Interviewer: What stands out on the target, 5-formyltetrahydrofolate cyclo-ligase from Akkermansiaceae, is one leucine in a loop, touched by six side chains of a small helical binder. Here are the sequences, each numbered from its first residue.

Target: MPETSTALLKQKLRGAVLSRLKALPDETRAHYSADLRTRLAPLLSGDTPLNICLFAPLAHEVDLMPLLKDHPQHRYHFPLCLPGRKLAFHLVRNPVEDLEPGVLGILAPKPALPLLAPEAADLIIVPGVAFTKDGNRLGYGGGYYDRYLPLCRQARLVSTAFPEQMQDTLPHDIHDCTIPLILTAGKR

Starting binder: MSLVDRLKRAYEDFRRSGEVDPRDEEALMEILFEAKEELSRMSGEEARRVKEVYRRIAEEVRERFR

Designer: That leucine is the target's Leu104. The binder's Leu32, Tyr54, Ala58, Val61, Arg62 and Phe65 all meet it. Nearby, the binder's Phe33 packs on the target's Cys81, Leu82, Pro83 and Val103. Charges ring this greasy patch: the target's Arg85, Lys22 and Glu61 each pair with an opposite charge on the binder. No measurement stands behind any of this; structures and effects alike are computed.

Interviewer: Is the p.Lys36His/p.Arg55Glu variant predicted to bind the target worse?

Designer: No, better, and it becomes the template. On helix 2, His36 keeps the contacts Lys36 has with the target's Gly102 and Val103. On helix 3, residue 55 touches nothing on the target before or after. The contacts therefore don't explain the gain, and the two substitutions can't be told apart.

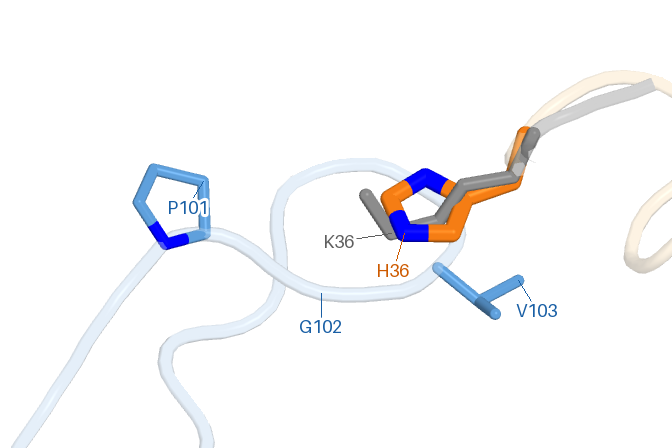
p.Lys36His beside the target's Pro101, Gly102 and Val103, with the old side chain gray, the new one orange and the target's residues blue. Here and below, any dashes link polar atoms that lie close in one sampled model; only those that persist from model to model count as bonds in the text.

Interviewer: Is the p.His36Ile/p.Phe65Met/p.Arg66Asn variant a stronger binder than the template?

Designer: No, far weaker by prediction, so the template stays. The model finds no trustworthy placement for it, which leaves no new contacts to read. In the template, Arg66, in the tail loop, forms a salt bridge with the target's Glu61 and hydrogen-bonds to the backbone of Ala56. Neutral asparagine can't replace that salt bridge, which may contribute, but three substitutions share the blame.

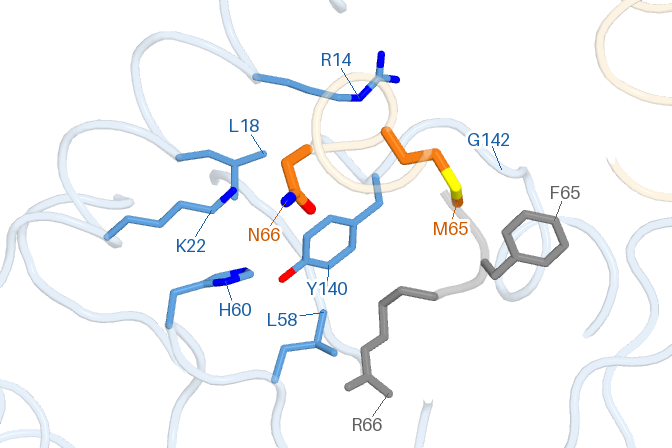
p.Arg66Asn and p.Phe65Met laid onto the template's pose, near the target's Arg14, Leu18, Lys22, Leu58, His60, Tyr140 and Gly142.

Interviewer: Should I expect p.Pro22Glu to boost binding?

Designer: Yes, a boost is predicted, and the variant is the new template. Pro22, at the start of helix 2, has no steady contact with the target. Glu22 makes a light one with the target's Arg85, and the attraction of opposite charges probably helps.

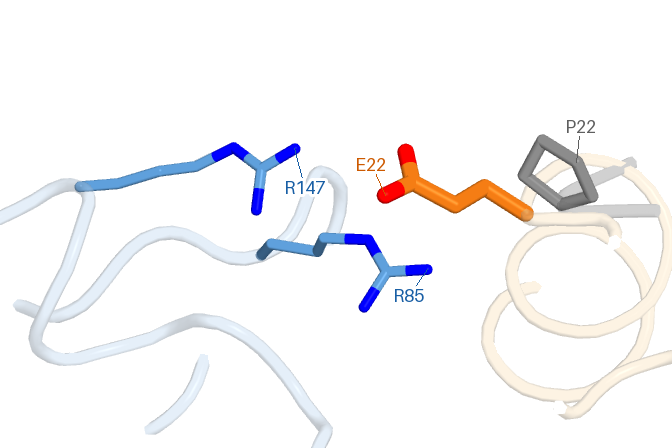
p.Pro22Glu near the target's Arg85 and Arg147.

Interviewer: Is the p.Asp21Ser variant predicted to bind the target worse?

Designer: No, about equally, and the template is kept. Residue 21 sits in the loop before helix 2 and has no steady target contact as either aspartate or serine, so little seems to be at stake.

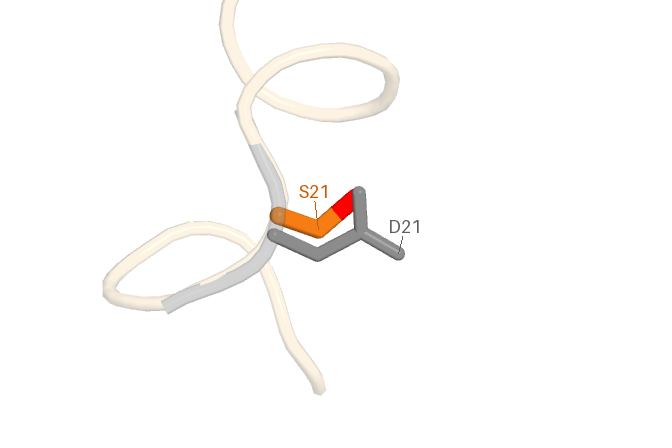
p.Asp21Ser, with no target residue close enough to be drawn.

Interviewer: Is the p.Leu32Glu variant a stronger binder than the template?

Designer: No, it is predicted to be far weaker, and it is dropped. In the template, Leu32 on helix 2 packs on the target's Leu104. With glutamate there, the model no longer settles on a pose. The likely reason is that a charged side chain is a poor partner for a greasy one.

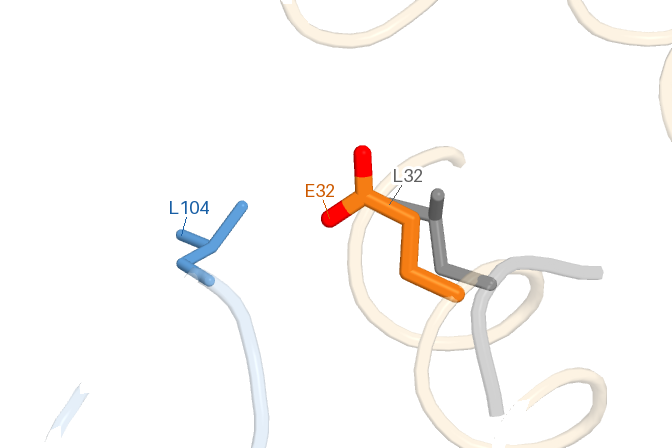
p.Leu32Glu near the target's Leu104.

Interviewer: Should I expect p.Glu19Ala/p.Val20Trp/p.Ala58Tyr to boost binding?

Designer: No, expect a decline; the template holds. In the loop before helix 2, Ala19 only grazes the target's Ala7 and Gln11, where Glu19 packs on Gln11. Trp20 reaches the target's Met1, Pro2 and Leu8. On helix 3, Tyr58 stays on Leu104, as Ala58 does. More contacts appear than vanish, so they don't explain the predicted loss, and no single substitution can be blamed.

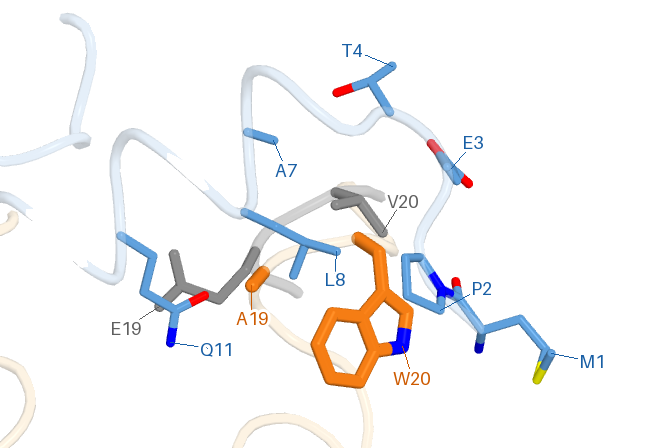
p.Val20Trp and p.Glu19Ala near the target's Met1, Pro2, Glu3, Thr4, Ala7, Leu8 and Gln11.

Interviewer: Is the p.Glu63Asp/p.Arg64Tyr/p.Phe65Leu variant predicted to bind the target worse?

Designer: No, better, and it is the new template. All three lie in the tail loop. Asp63 keeps the salt bridge with the target's Lys22 but gives up His60. Tyr64 stays on Gly141 without Arg64's like charge near the target's Arg14. Leu65 holds Leu104 and Tyr144 and adds Cys81, Val103 and Ile106. That wider greasy contact may help, though the three are not tested apart.

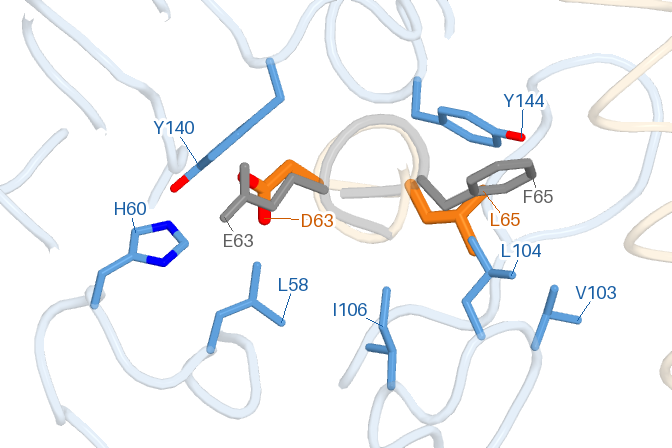
p.Phe65Leu and p.Glu63Asp near the target's Leu58, His60, Val103, Leu104, Ile106, Tyr140 and Tyr144.

Interviewer: Is the p.Glu22Arg/p.Leu65Gln variant a stronger binder than the template?

Designer: No, far weaker by prediction, and the template stands. Arg22 hydrogen-bonds to the backbone of the target's Gly141 but brings a like charge close to Arg85. Gln65 keeps only Leu104 of the five residues Leu65 packs on. A polar side chain probably suits that greasy pocket badly, but the pair doesn't show which substitution costs more.

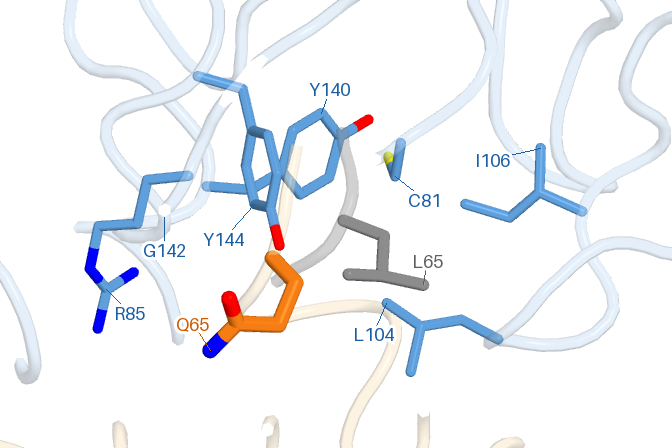
p.Leu65Gln near the target's Cys81, Arg85, Leu104, Ile106, Tyr140, Gly142 and Tyr144.

Interviewer: Should I expect p.Val20Met/p.Val61Phe/p.Arg62Glu to boost binding?

Designer: No, expect a steep decline; the template remains. Met20 keeps the target's Ala7 and Leu8 and adds Thr4. Phe61, on helix 3, touches Leu104 as lightly as Val61 does. The visible loss is next door: Arg62 packs on Leu58, Leu104 and Ile106 and hydrogen-bonds to Leu104's backbone, whereas Glu62 has only a salt bridge with Lys22. That points to residue 62 without proving it.

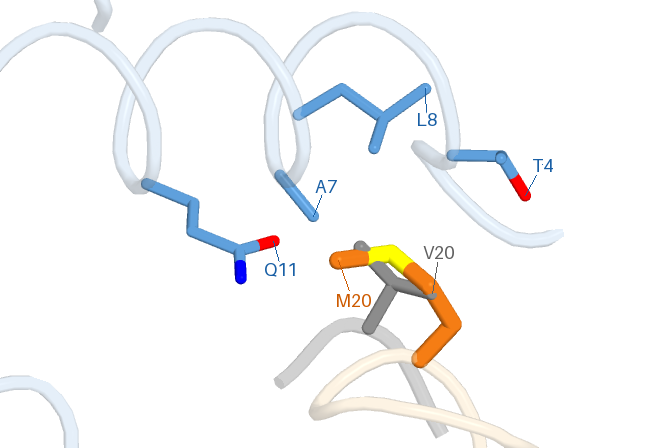
p.Val20Met near the target's Thr4, Ala7, Leu8 and Gln11.

Interviewer: Is the p.Glu19Ala variant predicted to bind the target worse?

Designer: No, about equally, so the template doesn't change. Glu19 makes a slight contact with the target's Gln11, and Ala19 packs on the same residue. The charge at 19 seems to matter little.

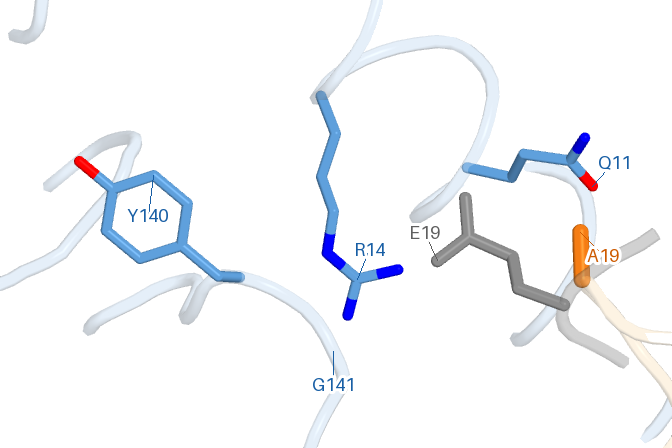
p.Glu19Ala near the target's Gln11, Arg14, Tyr140 and Gly141.

Interviewer: Is the p.Phe33Asn variant a stronger binder than the template?

Designer: No, far weaker by prediction, and it is set aside. Phe33, on helix 2, packs on the target's Cys81, Leu82, Pro83 and Val103. With asparagine the model has no reliable pose, probably because a small polar side chain can't fill a large greasy one's place.

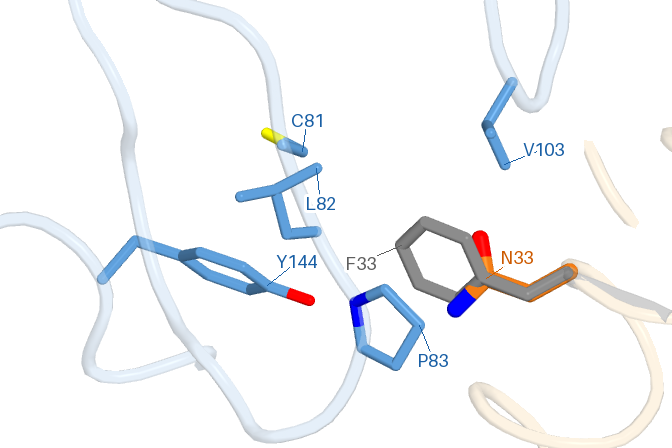
p.Phe33Asn laid onto the template's pose, near the target's Cys81, Leu82, Pro83, Val103 and Tyr144.

Interviewer: Should I expect p.His36Met/p.Val61Ser/p.Tyr64Ser to boost binding?

Designer: No, a decline is predicted, and the template stays. Met36 keeps Gly102 and Val103, and Ser61 touches Leu104 as lightly as Val61. Ser64 only brushes the target's Tyr140, Gly141 and Gly142, where Tyr64 packs on Gly141. Serine's smaller size may loosen that edge, but the substitutions come together.

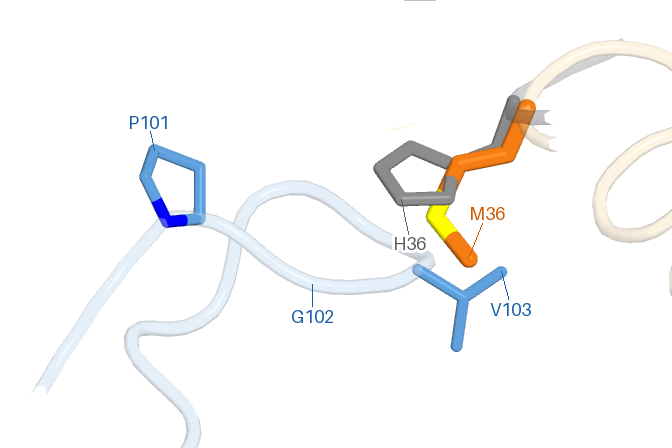
p.His36Met near the target's Pro101, Gly102 and Val103.

Interviewer: Is the p.Glu19Ala/p.Ser40Lys/p.Tyr54Lys variant predicted to bind the target worse?

Designer: No, better, and it becomes the template. Alone, p.Glu19Ala makes no real difference on the previous template. Residue 40, on helix 2, has no steady target contact either way. On helix 3, Tyr54 packs on the target's Leu104 and hydrogen-bonds to its backbone; Lys54 does both with Val103 instead. That is an exchange, not a clear gain, so the contacts leave the improvement unexplained.

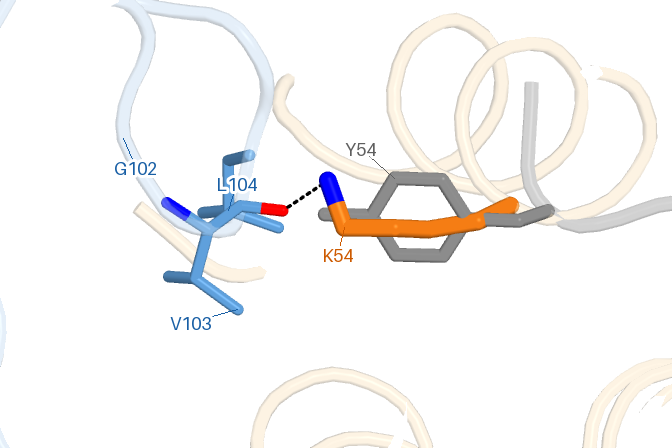
p.Tyr54Lys near the target's Gly102, Val103 and Leu104.

Interviewer: Is the p.Lys54Trp variant a stronger binder than the template?

Designer: No, weaker by prediction, so lysine stays. Trp54 packs on the target's Gly102 and Val103 but lacks Lys54's hydrogen bond to Val103's backbone. Losing that bond is the likely cost, and the added aromatic surface doesn't appear to repay it.

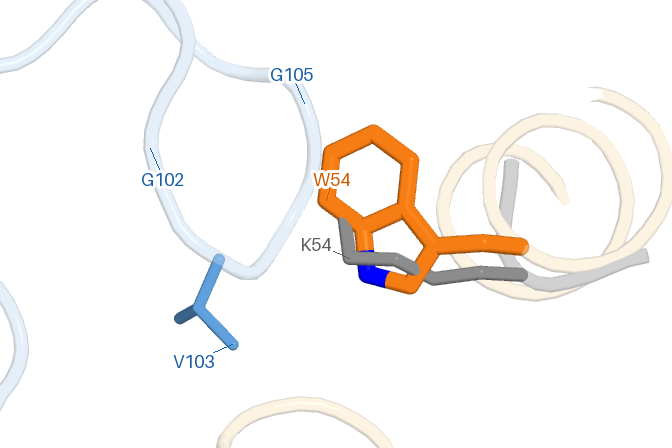
p.Lys54Trp near the target's Gly102, Val103 and Gly105.

Interviewer: Should I expect p.Glu25Lys to boost binding?

Designer: Yes, a boost is predicted, and this is the new template. On helix 2, Glu25 has a salt bridge with the target's Arg85; Lys25 instead hydrogen-bonds to the backbone of Gly141. The swap avoids no obvious clash, so why it helps isn't clear from the contacts.

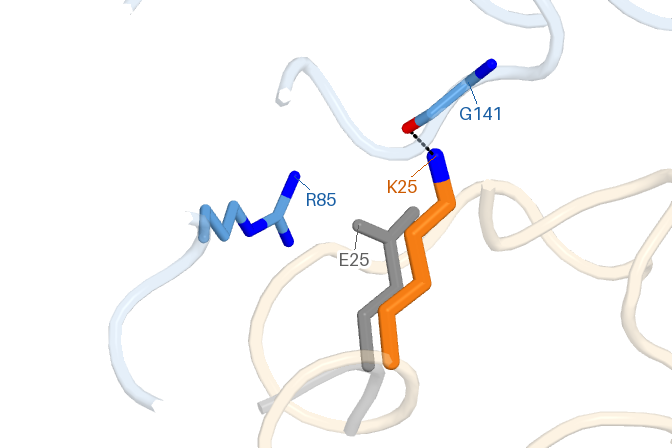
p.Glu25Lys near the target's Arg85 and Gly141.

Interviewer: Is the p.Glu59Lys variant predicted to bind the target worse?

Designer: No, about equally; the template is unchanged. Residue 59, on helix 3, has no steady target contact with either charge.

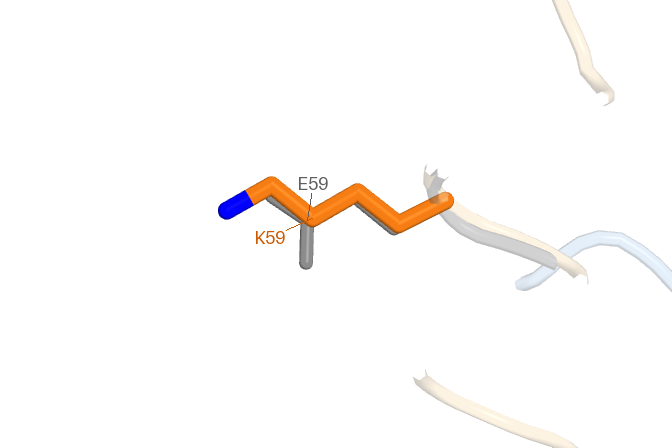
p.Glu59Lys, with no target residue close enough to be drawn.

Interviewer: Is the p.Glu38Ala variant a stronger binder than the template?

Designer: No, equivalent by prediction, and the template is kept. Residue 38, on helix 2, meets nothing on the target before or after, so losing its charge costs little.

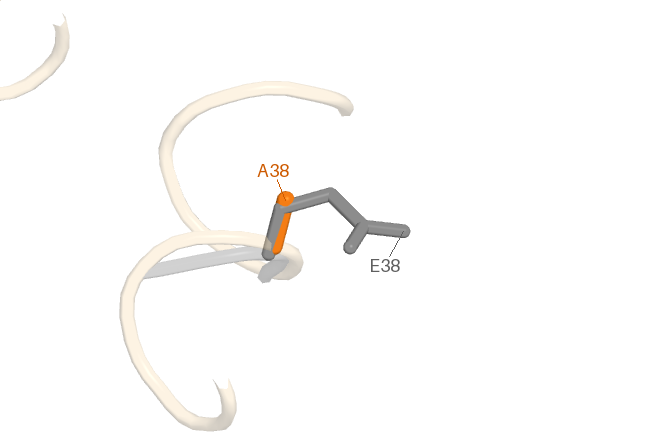
p.Glu38Ala, with no target residue close enough to be drawn.

Interviewer: Should I expect p.Asp21Ser to boost binding on this later template?

Designer: No, expect no real change, just as on the earlier template. Residue 21 still makes no steady contact, and the template stays.

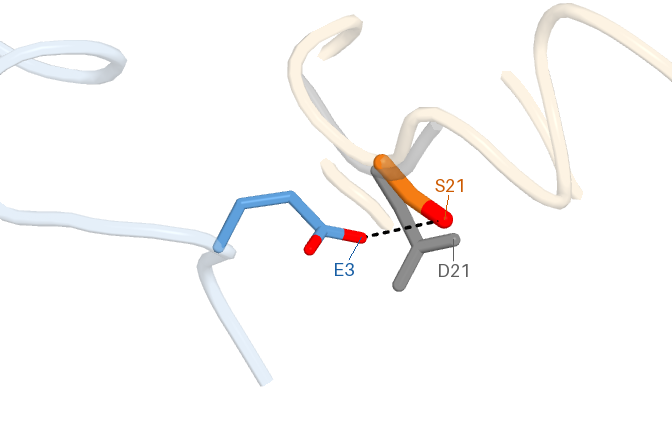
p.Asp21Ser near the target's Glu3.

Interviewer: Which design is the overall best?

Designer: The one that carries p.Glu25Lys, predicted to be far better than the start.

Final binder: MSLVDRLKRAYEDFRRSGAVDERDKEALMEILFEAHEELKRMSGEEARRVKEVKERIAEEVRDYLR

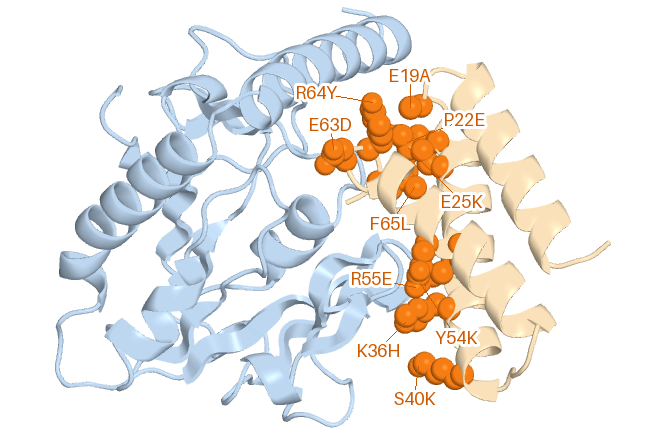
The whole final complex, target pale blue and binder pale orange, with side chains that differ from the start as orange spheres.

Interviewer: So what does this target want from a binder?

Designer: The predictions favor a greasy core. Phe33 should stay large and aromatic against Cys81, Leu82, Pro83 and Val103, and Leu32 should stay greasy; a polar or charged replacement there is predicted to be ruinous. At 65, leucine looks good and glutamine poor, though both are tested only in company.

Around the core, chemistry should match. Arg66 suits Glu61, an acid at 63 suits Lys22, and Glu22 suits Arg85. Arg62 offers both packing and charge, and glutamate there appears in a badly failing group. Lysine is favored over tryptophan at 54, beside Val103's backbone, and over glutamate at 25, where it reaches Gly141's.

At 20, valine is the safe choice, since tryptophan and methionine appear only in losing groups. Histidine at 36 is similar: isoleucine and methionine fare poorly, but never alone. Residues 21, 38 and 59 tolerate the changes tried, as does 19 when changed alone, so they are places to adjust other properties, not to seek affinity. Whether any of these designs really binds remains unknown.